Target, a PPOX class F420-dependent oxidoreductase: MAVKLTDEQAKLLRDAKSFIHLATINKDGSPQVSPVWVDFDGTNVVINSEQKRRKVRNMKRDPRVSFSVQDPANPYHYVEIRGRVIEITPNGGFEGIDRLAKKYMGVDKYPGNQPGDVRVIIKIEPEHITGMG

Starting antibody Fv: VH: QVQLQQPGAELVKPGASVKLSCKASGYNFTYNMMHWVKQRPGRGLEWIGRIIPKDGDTAYNEKFKSKATLQVDKPSSTAYMQLSSLTSEDSAVYYCARIGIPEEDTSTYWGQGTTLTVSS VL: QAVVTQESALTTSPGETVTLTCRSSTGAVTEANYANWVQEKPDHLFTGLIGGTSIRNPGVPARFSGSLIGDKAALTITGGQTEDEAIYFCALWYSNHYVFGGGTKLTVL

Predicted complex (target, then binder):
Amino acid sequence: MAVKLTDEQAKLLRDAKSFIHLATINKDGSPQVSPVWVDFDGTNVVINSEQKRRKVRNMKRDPRVSFSVQDPANPYHYVEIRGRVIEITPNGGFEGIDRLAKKYMGVDKYPGNQPGDVRVIIKIEPEHITGMG
Amino acid sequence: QVQLQQPGAELVKPGASVKLSCKASGYNFTYNMMHWVKQRPGRGLEWIGRIIPKDGDTAYNEKFKSKATLQVDKPSSTAYMQLSSLTSEDSAVYYCARIGIPEEDTSTYWGQGTTLTVSS
Amino acid sequence: QAVVTQESALTTSPGETVTLTCRSSTGAVTEANYANWVQEKPDHLFTGLIGGTSIRNPGVPARFSGSLIGDKAALTITGGQTEDEAIYFCALWYSNHYVFGGGTKLTVL
């Protein structure tokens, strides 16, 4: 069941240099957690990864995800989202990581792509939102 | 195995220019960033700037903008830093460092440094 | 014009746990500062220890760990050894550049 973020929550994902700590489900059911750059498209949480990463393989197998995001300006303010992956696409993937690199690193082109990399855009539909602060 | 090879020493005269080299191996030079760092005794470490070999994009510490010029030669996987109008204040050890890239490999590797002596 | 501040010197003993800190003049250190820790030993031997706040370089002993503690980045050495006597620098990323701290001289007695 999709839920809507408040304008403040959306700004935390879209505008702040915040990191989500994304939980995905491994093949054996155990959790994997990693820090990830984040964006927001007005409806869904948007992340970018390289297609071979474990988190991407996990999300392709099981779309259930959860994450927290702490406000960089106020460490006692955070949002928790449980959600579901609704799209994984290579279309626009390299442009997507370039936009994130501009936000987080101040560079126009992300410098870390390796030969043969395929960047994917991953959209996460929020299903439950809670938080503190 | 990542290696950053730098000449051990350079001796130059005041007023001259010097081009310090850093030859990289063991990782993809083009798809990373190279940083340069100055060390003088008792003065800690100063970040000079960085270059992205893929497109030659540079950023410099304002203190070094008129002193240092960063370049790369992609076919040889070699980074260069040219220092101009040398004075005794430029005598230092200069390092190249591959400092890791977020959303990729975070590992950091340092060259062994080039000791630059600006002699009268 | 950010300033990165570290303890100038710390003393520990073999087997003890010690924590080195890295403070930013601009406010709390966050994950967006990509804290890096490097070790300098005699003859200018620099070894990268931690990048991205908490991720060990390959081959770095597990006794080294990085974290954010309160408003600072931290390097913790759990069960320090005599060979850990060195100078430790942190570096913090500020949008498009790094700033180094002044370094902490760790003495292991």

The site comprised target strand residues H21, P35, V36, N48 and R119, helical Y104 and M105, and loops bearing K17, F19, W37, R53, P72 and much of the stretch from G106 to P115. Binder residues carry H: for heavy or L: for light, numbered sequentially along each chain, and target residues have no prefix. All structures were predicted, and every verdict on binding was computed from them rather than measured. Each mutant was compared with the parent, the best design at that point.

H:R50→S shortened a CDR-H2 arginine that only grazed V107. It was computed to be strongly unfavorable, and no reliable complex emerged. So faint a contact did not explain the loss, though the arginine may have supported the surrounding antibody loops.

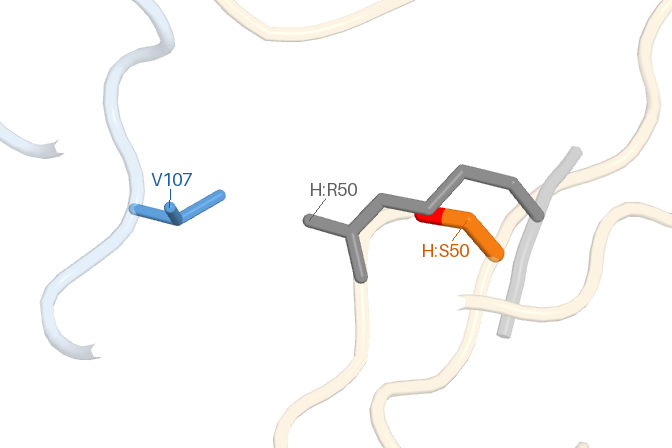
H:R50→S beside V107, with the old side chain gray, the new one orange and target residues blue. Each close-up shows one of several predicted models, with close polar atoms joined by dashes; the text follows the consensus of the predictions, so the two can differ.

H:N28→D/H:I52→F/H:I101→M altered all three heavy-chain CDRs. H:N28 had skimmed Q114 and P115, H:I52 had rested on P111, and H:I101 had lain against M105, Y110, P111 and G112. The combination was computed to be highly unfavorable. The Fv could not be placed with confidence, perhaps because the isoleucines' shapes mattered around P111, but no single replacement could be blamed.

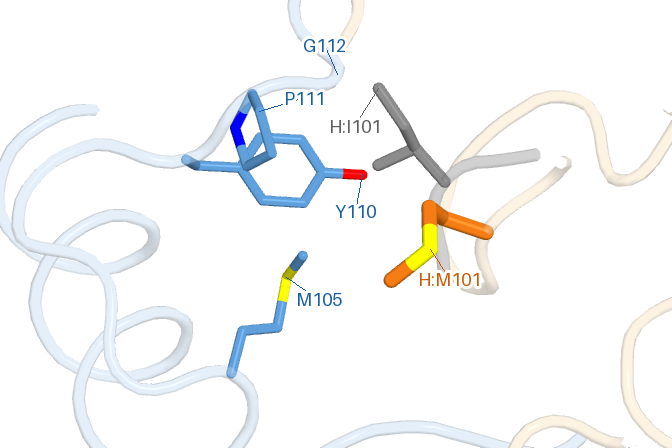
H:I101→M with M105, Y110, P111 and G112.

L:S95→N replaced a CDR-L3 serine that hydrogen-bonded to K17. This mutant was computed to be favorable and became the parent. Asparagine kept the bond to K17, and its backbone formed another with the backbone of G106, suggesting that the loop had settled closer to the target.

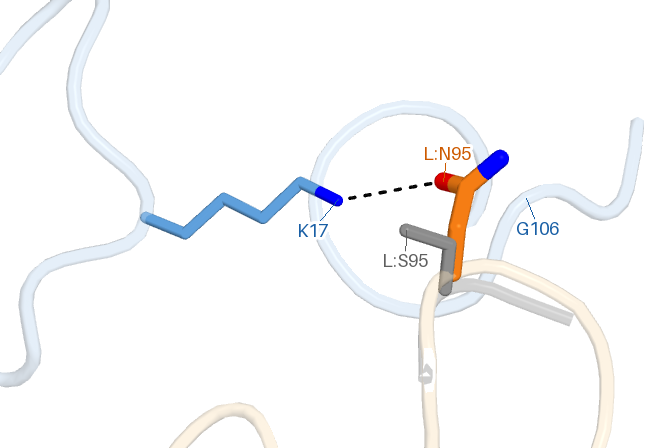
L:S95→N with K17 and G106.

H:I101→F put an aromatic ring where the CDR-H3 isoleucine met M105 and Y110 through G112. The effect was computed to be strongly unfavorable. Phenylalanine retained only M105. H:Y31 also lost its backbone hydrogen bond to Q114 and H:P102 left M105, although H:N28 gained contact with Q114. The ring probably fitted this space less well than a compact, branched side chain.

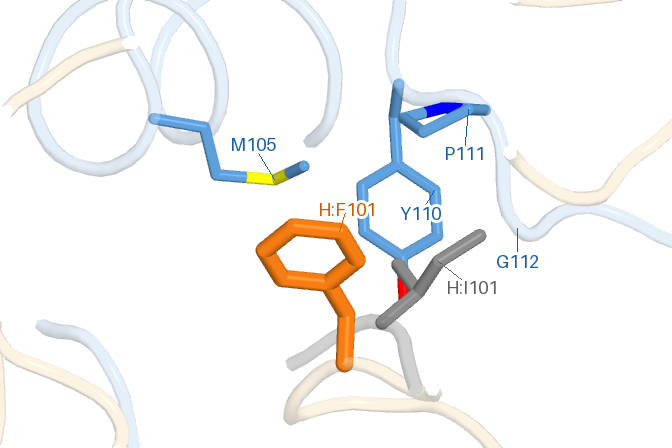
H:I101→F with M105, Y110, P111 and G112.

H:E103→Y exchanged a CDR-H3 glutamate that hydrogen-bonded to the W37 backbone, lay against W37 and Y110, and made backbone hydrogen bonds involving R53, Y110 and R119. It was computed to be very unfavorable, leaving no dependable model of the complex. A bulky, neutral ring was presumably a poor substitute for a carboxylate in this arginine-flanked polar network.

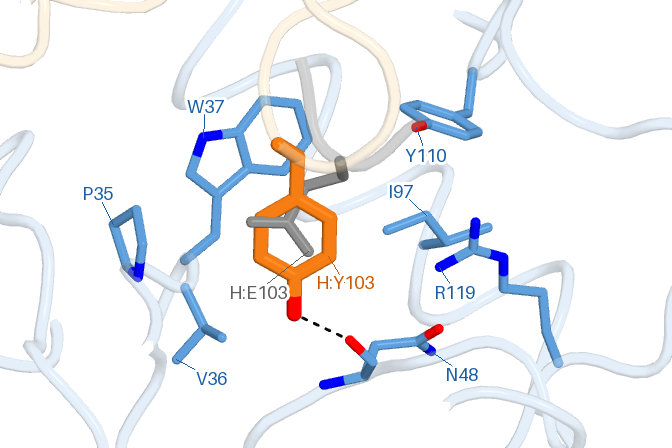
H:E103→Y among residues including V36, W37, Y110 and R119.

H:N28→S/H:P102→L/H:E103→V/H:E104→I changed the residue on P115 and three consecutive CDR-H3 positions. H:P102 had touched W37 and M105, H:E103 had held the network just described, and H:E104 had formed salt bridges with R53 and R119. The set was computed to be unfavorable by a wide margin, and the binding mode became uncertain. Removing both acids opposite the arginines was a plausible cause, as was losing the proline's rigidity.

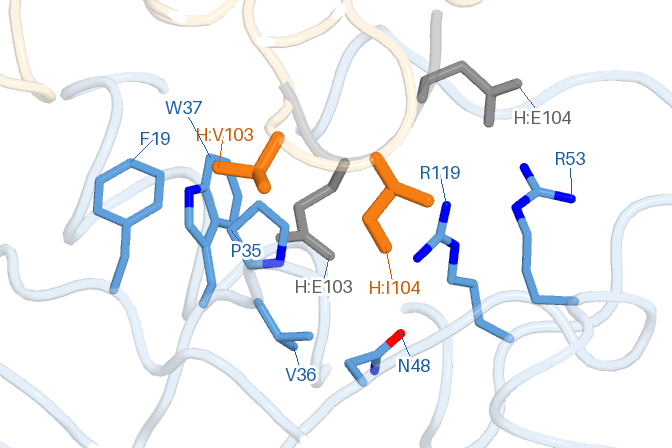
H:E103→V/H:E104→I near W37, R53 and R119.

L:W93→Y substituted a smaller aromatic for the CDR-L3 tryptophan resting on M105. The replacement was computed to be favorable and was carried forward. Tyrosine stayed against M105 and added a hydrogen bond to its backbone, which apparently outweighed the loss of contact between H:I101 and M105.

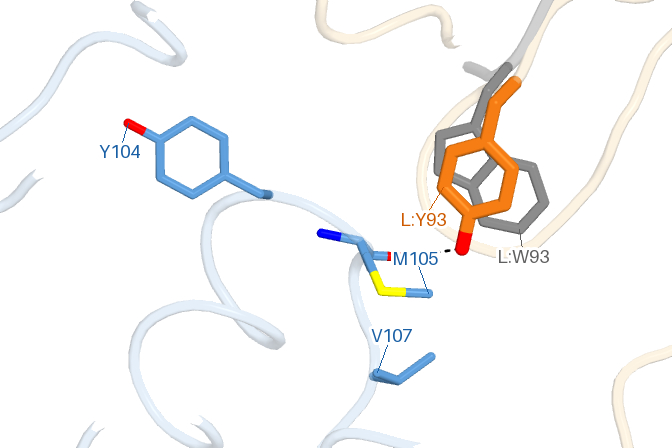
L:W93→Y with Y104, M105 and V107.

H:E104→D/L:Y34→F/L:N95→D involved both chains. In this parent, H:E104 paired with R53 and touched G112 but sat near the like-charged D117. L:Y34, in CDR-L1, lay on F19 and hydrogen-bonded to W37, while L:N95 now only brushed K17, M105 and G106. Together the replacements were computed to be favorable, and all three entered the parent.

H:D104 gave up the salt bridge in this model, but no longer crowded D117 and made a backbone hydrogen bond with Y110. L:F34 nestled among F19, W37, Y104 and M105, a largely nonpolar patch suited to a ring without a hydroxyl. L:D95 formed a salt bridge with K17 and restored the backbone bond to G106. Any of these could have contributed.

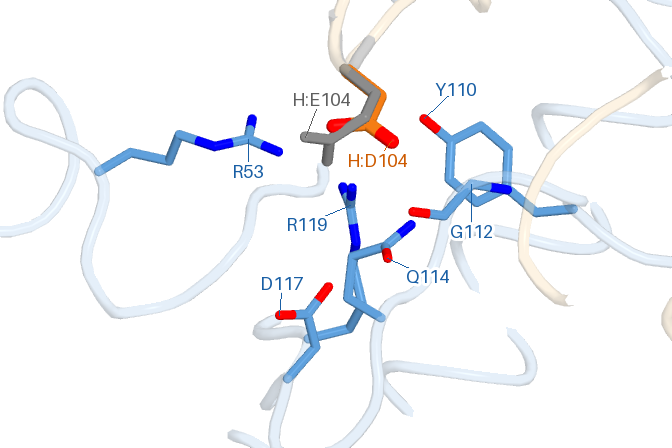
H:E104→D near R53, Y110, G112, D117 and R119.

H:N28→T/L:E31→M/L:I55→N/L:Y93→W came next. H:N28 had touched P115, L:E31 had lain against F19 and H21 and hydrogen-bonded to the latter, L:I55 had made no lasting contact, and L:Y93 had bonded to the M105 backbone. The mutant was computed to be unfavorable. H:T28 stayed on P115 and L:N55 remained clear of the target. L:M31 touched F19 and P35 but lost H21, and L:W93 kept its packing without the hydrogen bond. H:Y31 also shifted toward G112. The earlier single replacement at L:93 suggested that restoring tryptophan explained part of the loss, and the missing H21 bond may have added to it.

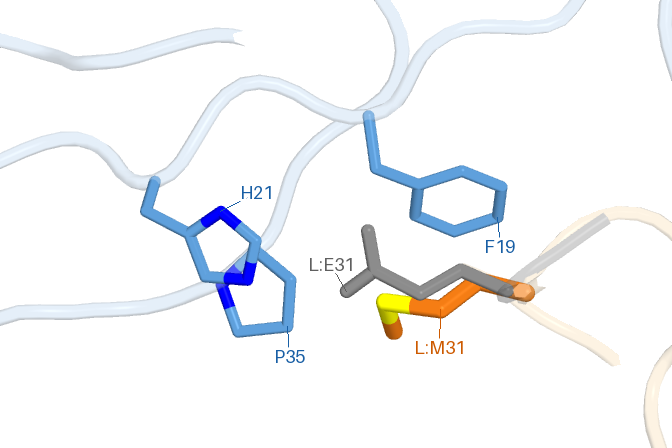
L:E31→M with F19, H21 and P35.

H:N28→Y/H:N32→F/L:A32→I/L:Y93→L enlarged three residues and removed the tyrosine bonded to M105. H:N28 had sat on P115, H:N32 had lightly touched P111 and Q114, and L:A32 had abutted K17. This combination was computed to be severely unfavorable. No trustworthy placement was found, so crowding and the loss of the tyrosine remained possible but untested explanations.

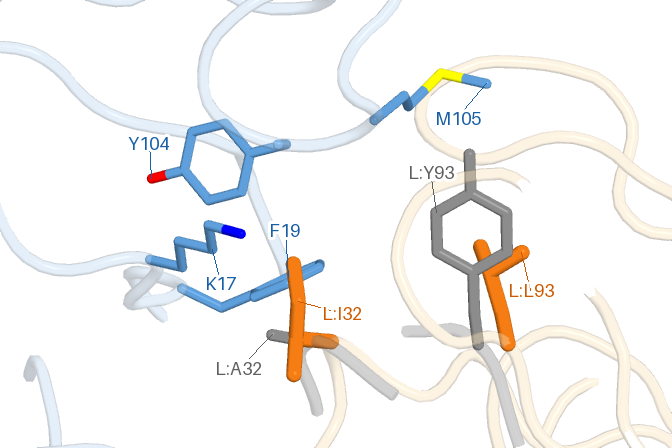
L:A32→I/L:Y93→L near K17, F19, Y104 and M105.

H:K54→Q/H:D55→T/H:T106→A/H:S107→A removed two charges from CDR-H2 and two hydroxyls from CDR-H3. H:D55 had grazed K109, and the others had no consistent target contact. The result was computed to be favorable, making this the new parent. H:T55 settled against K109, H:Q54 came within reach of Y110, P111 and N113, and the alanines stayed off the target. H:I52 gained V107, H:D104 hydrogen-bonded to Y110, and H:Y31 traded contacts along N113 to P115 for G112. A closer CDR-H2 fit seemed likely, though indirect effects of the alanines could not be excluded.

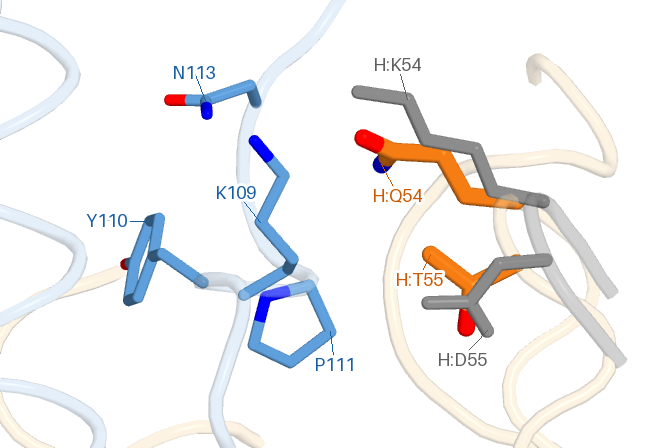
H:K54→Q/H:D55→T with K109, Y110, P111 and N113.

H:N32→P altered a CDR-H1 residue whose backbone now hydrogen-bonded to that of P111. It was computed to be unfavorable. Proline touched P111 but, lacking an amide hydrogen, could not donate that bond, which probably accounted for the cost. H:I52 also lost V107, and new CDR-H3 packing on W37 and Y110 did not compensate.

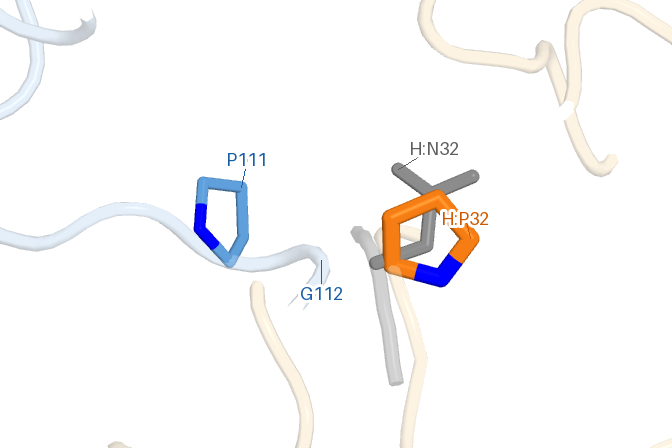
H:N32→P with P111 and G112.

H:N28→D on its own added a charge at the CDR-H1 position touching P115. It was computed to be about neutral, and the parent was retained. Aspartate, nearly the same shape, kept that contact. Although the background had changed, this pointed toward H:I52→F or H:I101→M as the source of the earlier triple mutant's loss.

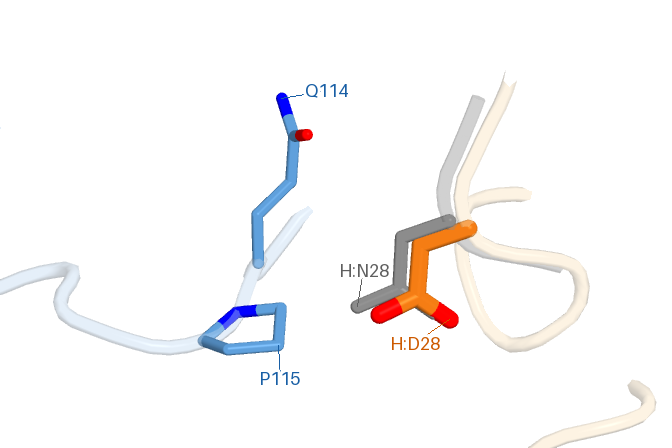
H:N28→D with Q114 and P115.

L:T30→D replaced the CDR-L1 threonine leaning on P72. The computed outcome was essentially unchanged, so it was not adopted. Aspartate touched P72 too, suggesting a contact with little preference between these small polar side chains.

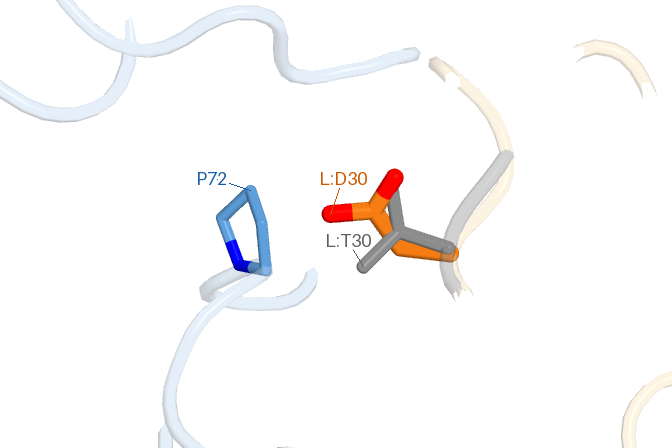
L:T30→D beside P72.

H:T55→D/H:I101→F/L:A32→S/L:N57→Q changed residues lying on K109, on M105, Y110 and P111, and on K17, respectively, plus a CDR-L2 residue away from the target. The mutant was computed to be strongly unfavorable. H:D55 drew back from K109, L:S32 still met K17, and L:Q57 made no stable contact. H:F101 kept the isoleucine's partners this time and added G112, but H:Y31 lost G112 and Q114, and H:N32 lost its bond to P111. Both mutants with H:F101 thus disturbed CDR-H1, suggesting that the ring shifted the neighboring interface, although the other replacements may have contributed here.

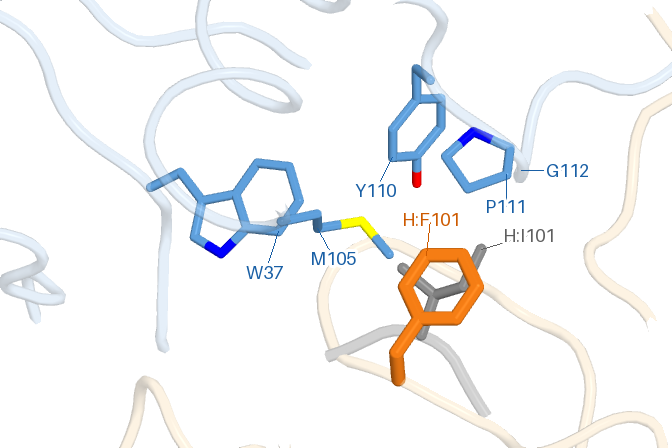
H:I101→F with W37, M105, Y110, P111 and G112.

The best design overall carried H:K54→Q/H:D55→T/H:E104→D/H:T106→A/H:S107→A/L:Y34→F/L:W93→Y/L:S95→D. It was computed to be far more favorable than the starting Fv, with a confidently predicted interface.

Its sequence was: VH: QVQLQQPGAELVKPGASVKLSCKASGYNFTYNMMHWVKQRPGRGLEWIGRIIPQTGDTAYNEKFKSKATLQVDKPSSTAYMQLSSLTSEDSAVYYCARIGIPEDDAATYWGQGTTLTVSS VL: QAVVTQESALTTSPGETVTLTCRSSTGAVTEANFANWVQEKPDHLFTGLIGGTSIRNPGVPARFSGSLIGDKAALTITGGQTEDEAIYFCALYYDNHYVFGGGTKLTVL

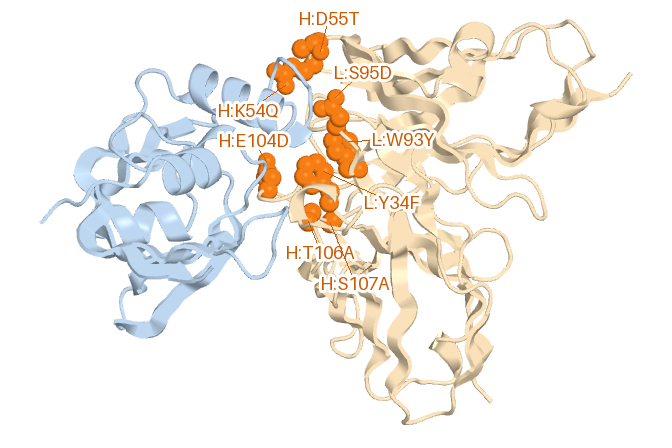
The whole final complex, with the target pale blue, the binder pale orange and side chains that differ from the start as orange spheres.

For this target, the predictions favored an acidic CDR-H3 tip, with H:E103 against V36 and W37 and H:D104 forming salt bridges to R53 and R119 in the final model. They favored a compact, branched H:I101 against M105, Y110 and P111, and a backbone donor at H:32 for P111. In the light chain, they favored tyrosine at L:93 to pack on M105 and bond to its backbone. With support only from combined replacements, they also favored phenylalanine at L:34 among F19, Y104 and M105, aspartate at L:95 opposite K17, glutamate at L:31 for H21, and neutral polar residues at H:54 and H:55. H:28 and L:30 tolerated aspartate without predicted gain. The predictions argued against aromatic bulk at H:101 or H:103, proline at H:32, stripping the CDR-H3 acids, and shortening H:R50 to serine, however little that arginine appeared to touch.